The target is a HalOD1 output domain-containing protein from an unclassified Halomarina, and the sequence shown may be only one domain of it. The binder is a minibinder of 77 residues.

Target sequence: MAVRTMEQIGGTDGTNAVAGQATVDWESADPIVDALVDALVEATDSDPAELDPLFEYVDPDALTALFAPQSGVQLPAVTAVRFAYGDYAVVVQQDGDVVVREQ
Starting binder sequence: GVILRAGNIEVELSDVENVRELAAAENREIDERALEAIVRVLRGEPFPATDDDGRRYTAYPVRLPDGSLALELRPAN

Backbone model:
Amino acid sequence: MAVRTMEQIGGTDGTNAVAGQATVDWESADPIVDALVDALVEATDSDPAELDPLFEYVDPDALTALFAPQSGVQLPAVTAVRFAYGDYAVVVQQDGDVVVREQ
Amino acid sequence: GVILRAGNIEVELSDVENVRELAAAENREIDERALEAIVRVLRGEPFPATDDDGRRYTAYPVRLPDGSLALELRPAN
């Protein structure tokens, strides 16, 4: 059964390991960090205060600079950033989706 | 598109097919500010790169004397 990376993202197959997800709200005070925390809290089922600091795994200011709508750093070139957070794989997409999967 | 990888971080680009377009100071598809943000996400670490001829390199971020950012391409194994 060719799962198909595309079907994994938007598919109906319940075998993908999406453990948490969130959508970036660019009107919030800290859009990238808030979305990452929300997705990771869902994935780990833990208190937000118990999460390892994001900066141990990724520079959240640099991520914000890549994806921020008002930046001259342009959206057409960067479509996604993926990084590891412990045993999880995190994907931040240009459209504002954040997906966390177990590795 | 091309995927840039350093350590446990990947950056996916949709409009870049040739890593030399990132490396040259006169890169027309991505301006210097975009390159700086990409390199900062990759934590300034070197990453694999391939040119038009299929030759493989490692791209090393470097600061030029005028303060601008460039990529030094070194042959990969």
């Amino acid at each position: 059964m060719a799962v198909r990376t595309m079907e994994q993202i938007g598919g109906t197959d319940g075998t993908n390991a999406v453990a948490g997800q969130a959508t970036v709200d660019w009107e919030s005070a800290d859009p990238i960090v808030d979305a990452l925390v929300d997705a990771l809290v869902e994935a780990t089922d833990s208190d937000p205060a118990e999460l390892d600091p994001l900066f141990e795994y990724v520079d959240p200011d640099a991520l914000t600079a890549l994806f921020a709508p008002q930046s001259g750093v342009q959206l057409p070139a960067v479509t996604a950033v993926r990084f590891a957070y412990g045993d999880y794989a995190v994907v931040v997409q240009q459209d504002g989706d954040v997906v966390v999967r177990e590795q | 598109g091309v995927i840039l990888r350093a350590g446990n971080i990947e950056v996916e680009l949709s409009d870049v097919e040739n890593v030399r377009e990132l490396a040259a100071a006169e890169n027309r598809e991505i301006d210097e500010r975009a390159l700086e943000a990409i390199v900062r996400v990759l934590r300034g670490e070197p990453f694999p790169a391939t040119d038009d001829d299929g030759r493989r390199y490692t791209a090393y971020p470097v600061r030029l004397p005028d303060g601008s950012l460039a990529l030094e391409l070194r042959p990969a194994n």

Every structure and every outcome described here is computed; none has been measured in a laboratory.

The starting binder meets the target in two places. Its second strand, with the loop residues at either end, runs beside the target strand T79 to A84, and backbone hydrogen bonds link binder N8 to target A84, E10 to R82, E12 to T79 and A80, and S14 to A77. Between these, binder I9 rests on target F83, V11 on V78 and V81, and L13 on V78, while the acidic E10 forms a salt bridge with the basic R82. The binder's first helix supplies the second contact: A37, I38 and V41 lie against a nonpolar patch that includes target A62, L63 and L66, and R40 pairs with the acidic D59. Just past the helix, the side chain of R43 hydrogen-bonds to the backbone of target F55. This design is the first reference. Each variant below is compared with the reference of its moment and replaces it only if predicted to be better.

My guess is that I30K/A34M/V41F weakens binding, and by a large margin, so the reference stands. In the reference, V41 sits among target A62, L63 and L66, A34 only grazes L66, and I30 has no steady contact. The variant yields no dependable predicted pose, so its new contacts cannot be read. Phenylalanine may be too bulky for the space valine fills, but the three edits are not separated.

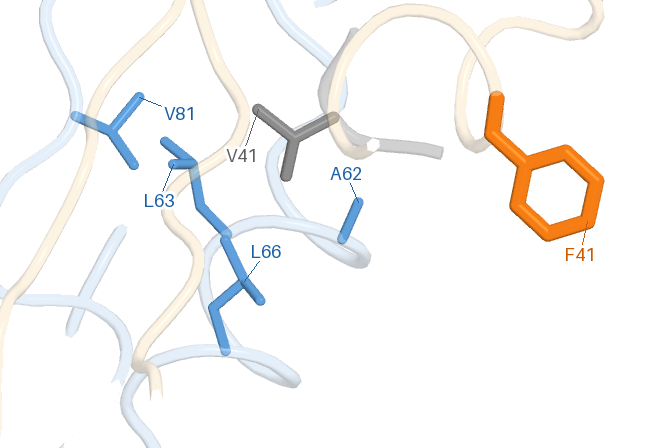
Close-up of V41F laid onto the earlier design's pose, with the old side chain in gray, the new one in orange and target residues A62, L63, L66 and V81 in blue. Only one of the repeated predictions is pictured each time, with dashes for its possible hydrogen bonds; the discussion ignores those that don't recur across predictions.

It is the V11L/L13S/D31P/I38V variant whose binding is assessed next, and that binding is predicted to be far weaker than the reference's, which is kept. V11, L13 and I38 all touch target V78 in the reference; D31 touches nothing steadily. No trustworthy arrangement is predicted for the variant. L13S puts a small polar group where a large nonpolar one met V78, which may contribute, though any of the four edits could be responsible.

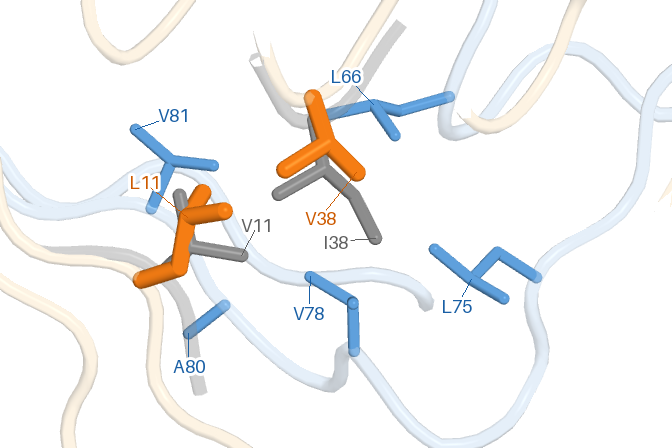
Close-up of V11L and I38V, with target residues L66, L75, V78, A80 and V81.

Against the target, the E10D/E12D/L13Y/V41A variant is predicted to perform far worse than the reference, which remains in place. E10 bridges to target R82, and E12 lies against A80 while its backbone bonds to T79 and A80. Aspartate keeps the negative charge but is shorter than glutamate, so it may reach R82 less well. V41A also trims a nonpolar side chain facing A62, L63 and L66. With no reliable pose to inspect, the blame cannot be divided.

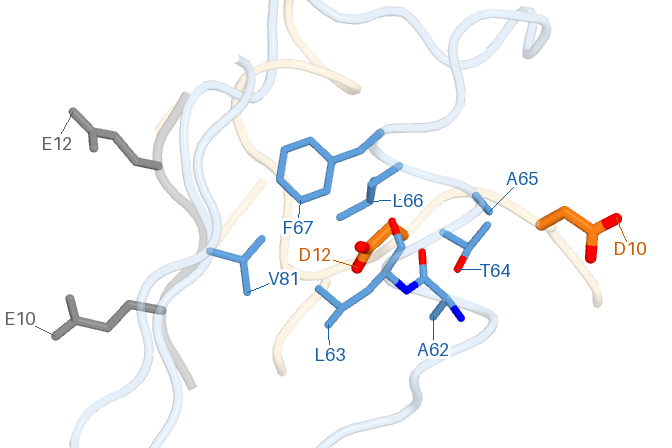
Close-up of E12D and E10D laid onto the earlier design's pose, with target residues A62, L63, T64, A65, L66, F67 and V81.

Taken together, N8M/I30V/R33E/R43Y appears to disfavor binding strongly in the prediction, and the reference is unchanged. N8 lies against target A84 and shares a backbone hydrogen bond with it, while R43 reaches the backbone of F55; I30 and R33 have no steady contact. The variant's placement is too uncertain to show what replaces these. N8M exchanges a polar side chain for a nonpolar one, a possible cost among four untested separately here.

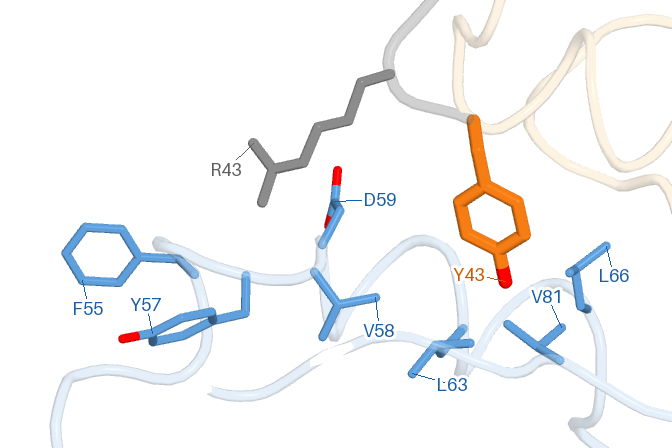
Close-up of R43Y laid onto the earlier design's pose, with target residues F55, Y57, V58, D59, L63, L66 and V81.

With L69F in place, the target is predicted to be engaged better than by the reference, so F69 is carried forward. Residue 69 lies on the binder's last strand and has no steady contact with the target, before or after. The one recorded change at the interface is a loss, I38 no longer resting on V78. The contacts therefore do not explain the gain; the larger aromatic ring may help the binder hold its own shape.

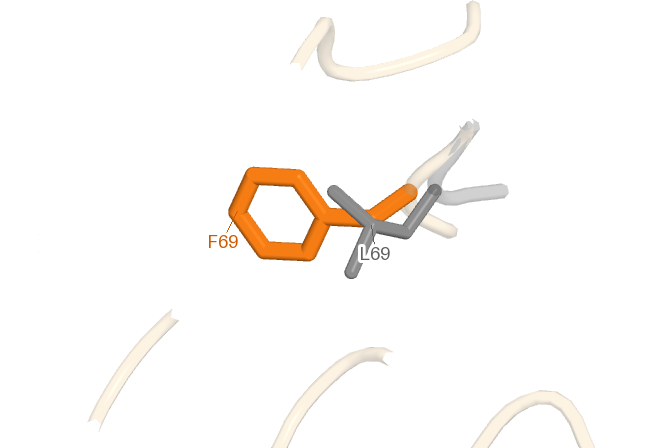
Close-up of L69F, with the old binder laid onto the new pose and no target residue near enough to be drawn.

Once I9T/S14A/R28Y/V62I is introduced, the interaction between binder and target is predicted to strengthen, and all four edits join the reference. The binder shifts on the target. T9 makes only light contact with R82 and F83, where I9 had rested on F83. A14 keeps the backbone bond to A77 and now rests against that residue, as does I30, and E12 gains a hydrogen bond to T79. Y28 just grazes A77, and I62 makes no steady contact. In exchange, V11 leaves V81, L13 leaves V78 and V41 leaves L66. A small nonpolar alanine plausibly suits the equally small A77, but no edit can be credited alone.

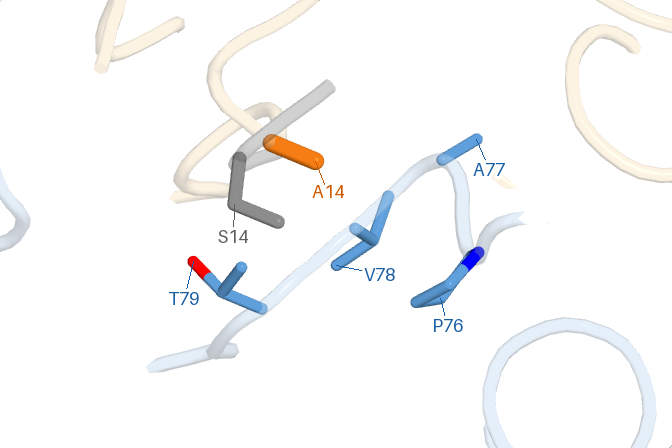
Close-up of S14A, with target residues P76, A77, V78 and T79.

My guess is that G1Y/E10Y/R43Y weakens binding greatly, leaving the reference as it was. E10 now holds only its backbone hydrogen bond to target R82, R43 still bonds to the backbone of F55, and G1 contacts nothing steadily. No firm pose emerges for the variant. Tyrosine at position 10 gives up a negative charge beside the positive R82, which may hurt, but the three replacements are tested only as a group.

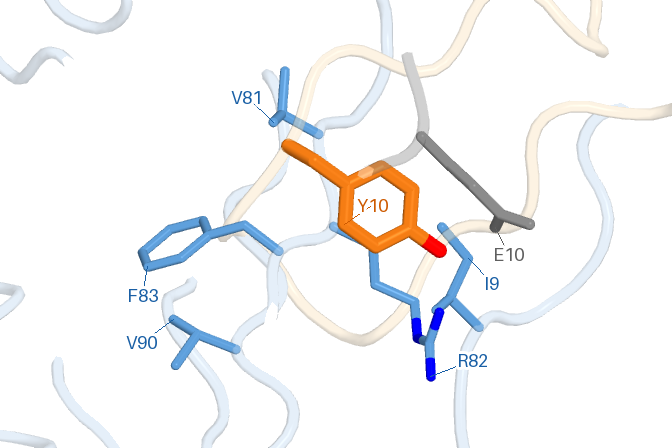
Close-up of E10Y laid onto the earlier design's pose, with target residues I9, V81, R82, F83 and V90.

It is the A14H/V16A/R40Y variant whose binding comes next, and it is predicted to be far weaker than that of the reference, which persists. A14 sits snugly on target A77, R40 pairs with D59 and lies along A62, and V16 has no steady contact. The prediction gives no clear view of the altered interface. R40Y removes the positive charge that answers D59, and A14H is much bulkier than alanine; either could matter.

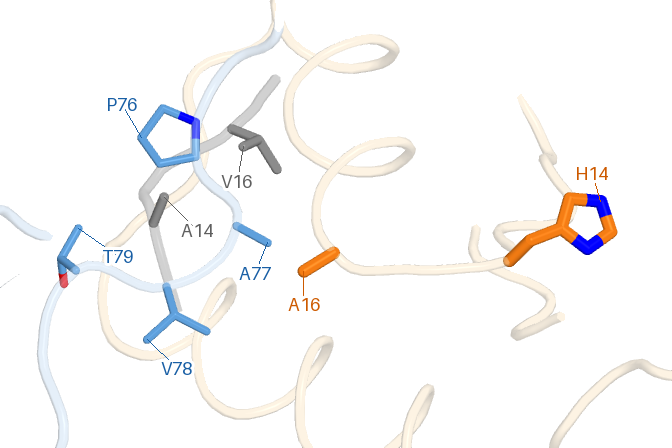
Close-up of A14H and V16A laid onto the earlier design's pose, with target residues P76, A77, V78 and T79.

Against the target, the N8A variant is predicted to perform far worse than the reference, which is retained. This edit stands alone, so the effect belongs to position 8. N8 rests against target A84 at the end of the paired strands, and the variant has no credible pose in which to see A8. Alanine is both smaller and less polar than asparagine, and the loss of either property may be to blame.

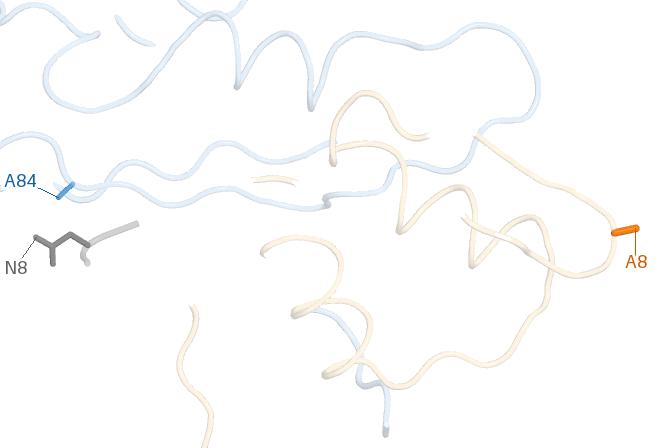
Close-up of N8A laid onto the earlier design's pose, with target residue A84.

Taken on its own, N8M appears to disfavor binding, again by a large predicted margin, and the reference does not move. The same contact with target A84 is at stake, and once more the modelled position is unreliable. Methionine is not short of bulk, so with N8A in mind, the missing polarity is the simpler suspect.

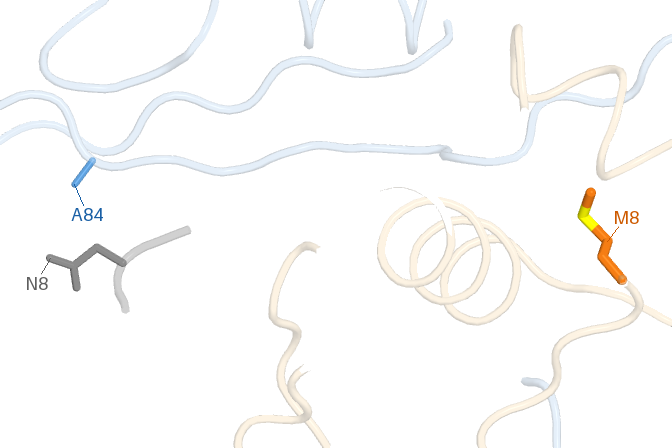
Close-up of N8M laid onto the earlier design's pose, with target residue A84.

With I3V in place, the target is predicted to be engaged far worse than by the reference, which is kept. I3, on the binder's first strand, merely grazes target R4, and the variant has no settled pose. Valine is only slightly smaller than isoleucine, and so faint a contact does not account for so large a predicted loss.

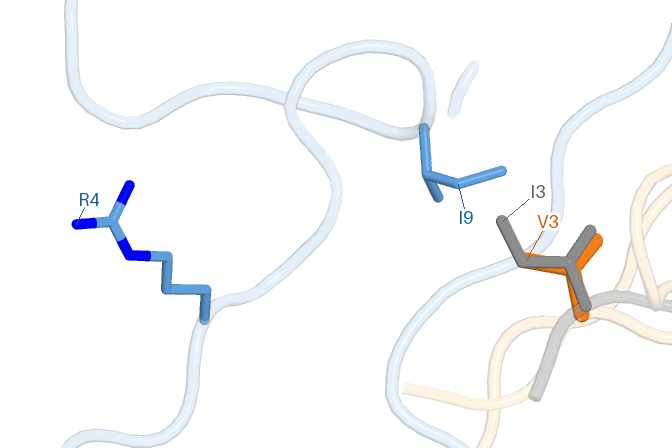
Close-up of I3V, with target residues R4 and I9.

Once A23G/A34T/E45P is introduced, the interaction is predicted to strengthen, and the three edits are carried forward. Neither residue 23 nor residue 45 has a steady target contact before or after. A34 grazes target L66 and A77; T34 grazes V78 as well. Elsewhere, T9 now rests on F83 and R33 on Q70, while E12 gives up its contact with the target's M6. The slightly larger threonine may fill a little more space, but the share of each edit is unknown.

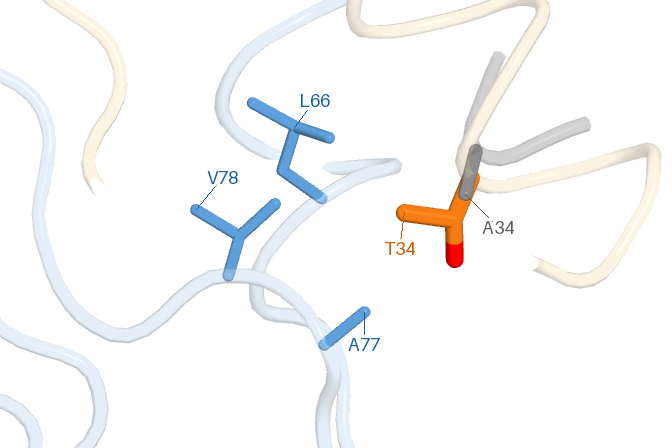
Close-up of A34T, with target residues L66, A77 and V78.

My guess is that L35A weakens binding, and the reference stays. L35 is on the first helix but has no steady contact with the target, nor does A35. The predicted losses lie nearby: I30 comes away from A77, and R33 from Q70. Shrinking a large nonpolar side chain may leave the helix less well supported within the binder.

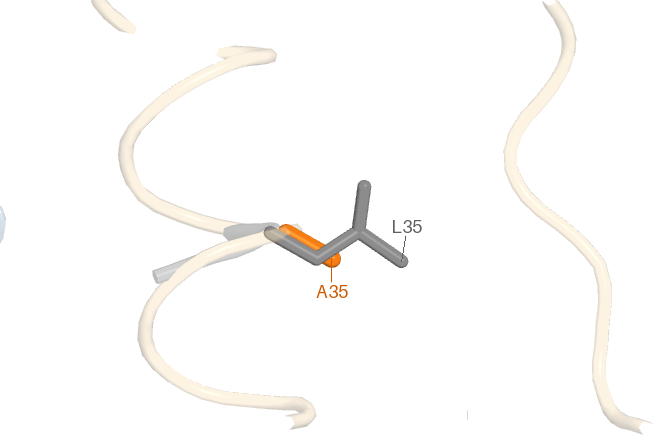
Close-up of L35A, with the old binder laid onto the new pose and no target residue near enough to be drawn.

It is the R33V variant whose binding is judged next, and that binding is predicted to be on par with the reference's, so the edit is not adopted. R33's side chain hydrogen-bonds to the backbone of target A65 and lies against Q70. V33, short and uncharged, does neither steadily. These visible contacts seem to contribute little in the prediction, perhaps because the site leaves them exposed to water.

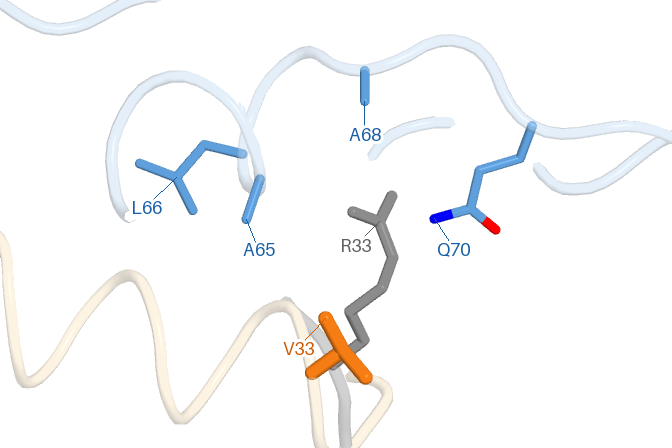
Close-up of R33V, with target residues A65, L66, A68 and Q70.

Against the target, the V11I/L13N/A14G/R33L variant is predicted to perform far worse than the reference, which holds its place. Here the pose can be read. I11 touches L66, V78 and V81, more than V11's V78 alone; N13 rests on A77; and G14 keeps its backbone bond to A77 but not its side-chain contact. L33 drops R33's contacts, N8 loses its backbone bond to A84, and I38 leaves V78, while E12 gains A80 and V41 gains L66. This mixed tally does not explain so large a drop. Polar asparagine in place of leucine is one possible cost.

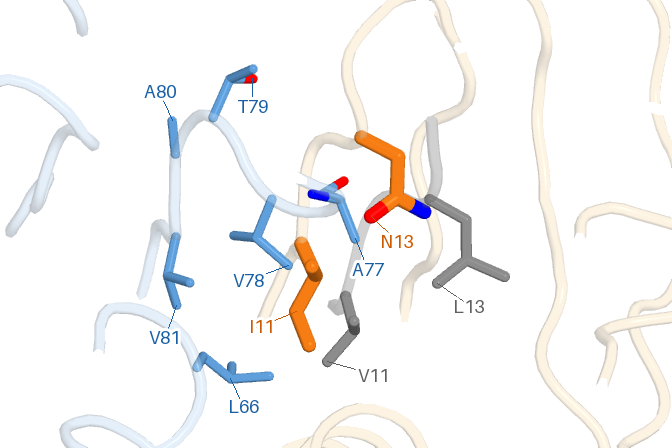
Close-up of V11I and L13N, with target residues L66, A77, V78, T79, A80 and V81.

Taken on its own, I30V appears to be binding-neutral in the prediction, and the reference remains. I30 rests on target A77, whereas the slightly smaller V30 only grazes it. Both side chains are nonpolar, which may be all this edge of the site asks for.

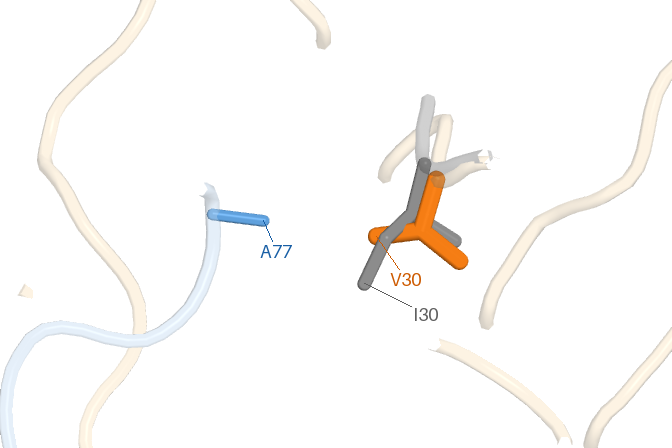
Close-up of I30V, with target residue A77.

With N8D in place, the target is predicted to be engaged as well as by the reference, which is left unaltered. D8 still rests against A84 but lacks N8's backbone hydrogen bond to it, while V41 regains L66. Aspartate is close to asparagine in size and is also polar, which may be why it is tolerated where alanine and methionine, tried on an earlier reference, are not.

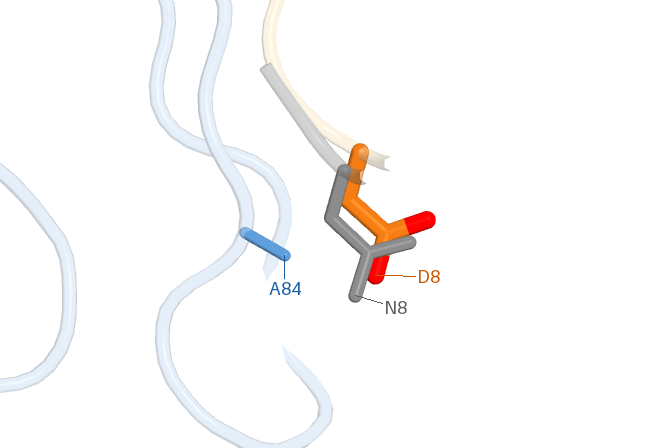
Close-up of N8D, with target residue A84.

Once E12K/A14V/R33D/I38L is introduced, the interaction is predicted to weaken, and the reference stays. E12 bridges to target R82; K12 keeps the backbone pairing with T79 and A80 but loses the bridge and settles on the target's I9. V14 adds contact with T79, L38 trades V78 for L66, D33 touches nothing steadily, and I30 leaves A77 as the pose shifts. Lysine brings positive charge near the positive R82, a likely penalty, though four edits act at once.

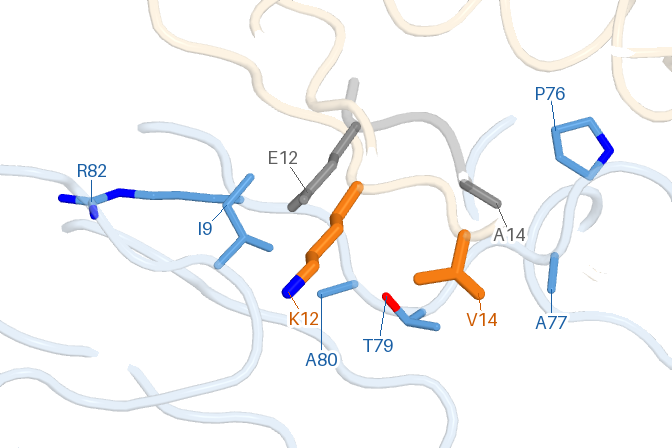
Close-up of E12K and A14V, with target residues I9, P76, A77, T79, A80 and R82.

The best design overall is therefore the one that entered with A23G/A34T/E45P, which also carries L69F and I9T/S14A/R28Y/V62I. It is predicted to bind far better than the starting binder.

Best binder sequence: GVILRAGNTEVELADVENVRELGAAENYEIDERTLEAIVRVLRGPPFPATDDDGRRYTAYPIRLPDGSFALELRPAN

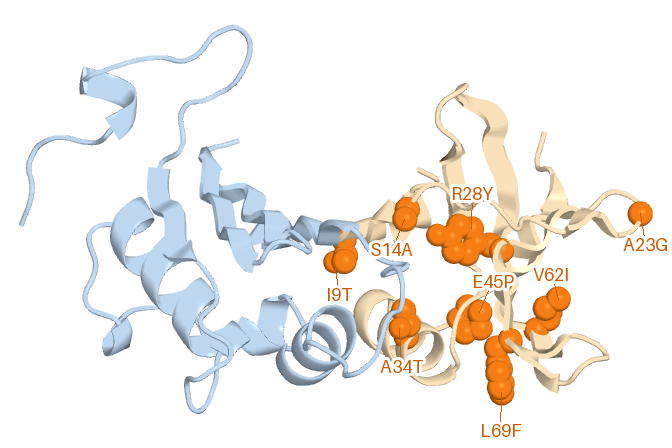
The whole final complex, with the target in pale blue, the binder in pale orange and the side chains that differ from the start as orange spheres.

What this target wants, as far as the predictions show, is a binder strand laid along T79 to A84 and a helix set against the patch around A62 and L66. At the strand's start, position 8 favors a compact polar side chain, asparagine or aspartate; alanine and methionine each fail there alone. Positions 10 and 12 face the basic R82, and glutamate suits both. Aspartate, tyrosine and lysine appear there only in losing combinations, so the case against them is suggestive, not proven. Position 14 meets A77 and seems to favor alanine, with the same caution about histidine, glycine and valine.

On the helix, R40 answers the acidic D59, and its charge looks worth keeping. A37, I38 and V41 supply nonpolar contact; changes at 38 and 41 occur only within losing groups, so keeping isoleucine and valine is the safer choice. Position 30 accepts isoleucine or valine, and position 33 can lose its arginine contacts at no predicted cost.

Not everything that matters touches the target. L69F helps and L35A hurts with no steady contact at either position, and I3V is costly although I3 scarcely meets the target. The predictions favor matching charge at R82 and D59, keeping side chains small beside A77, and leaving the binder's own supporting residues well filled. They advise against judging an edit by its visible contacts alone.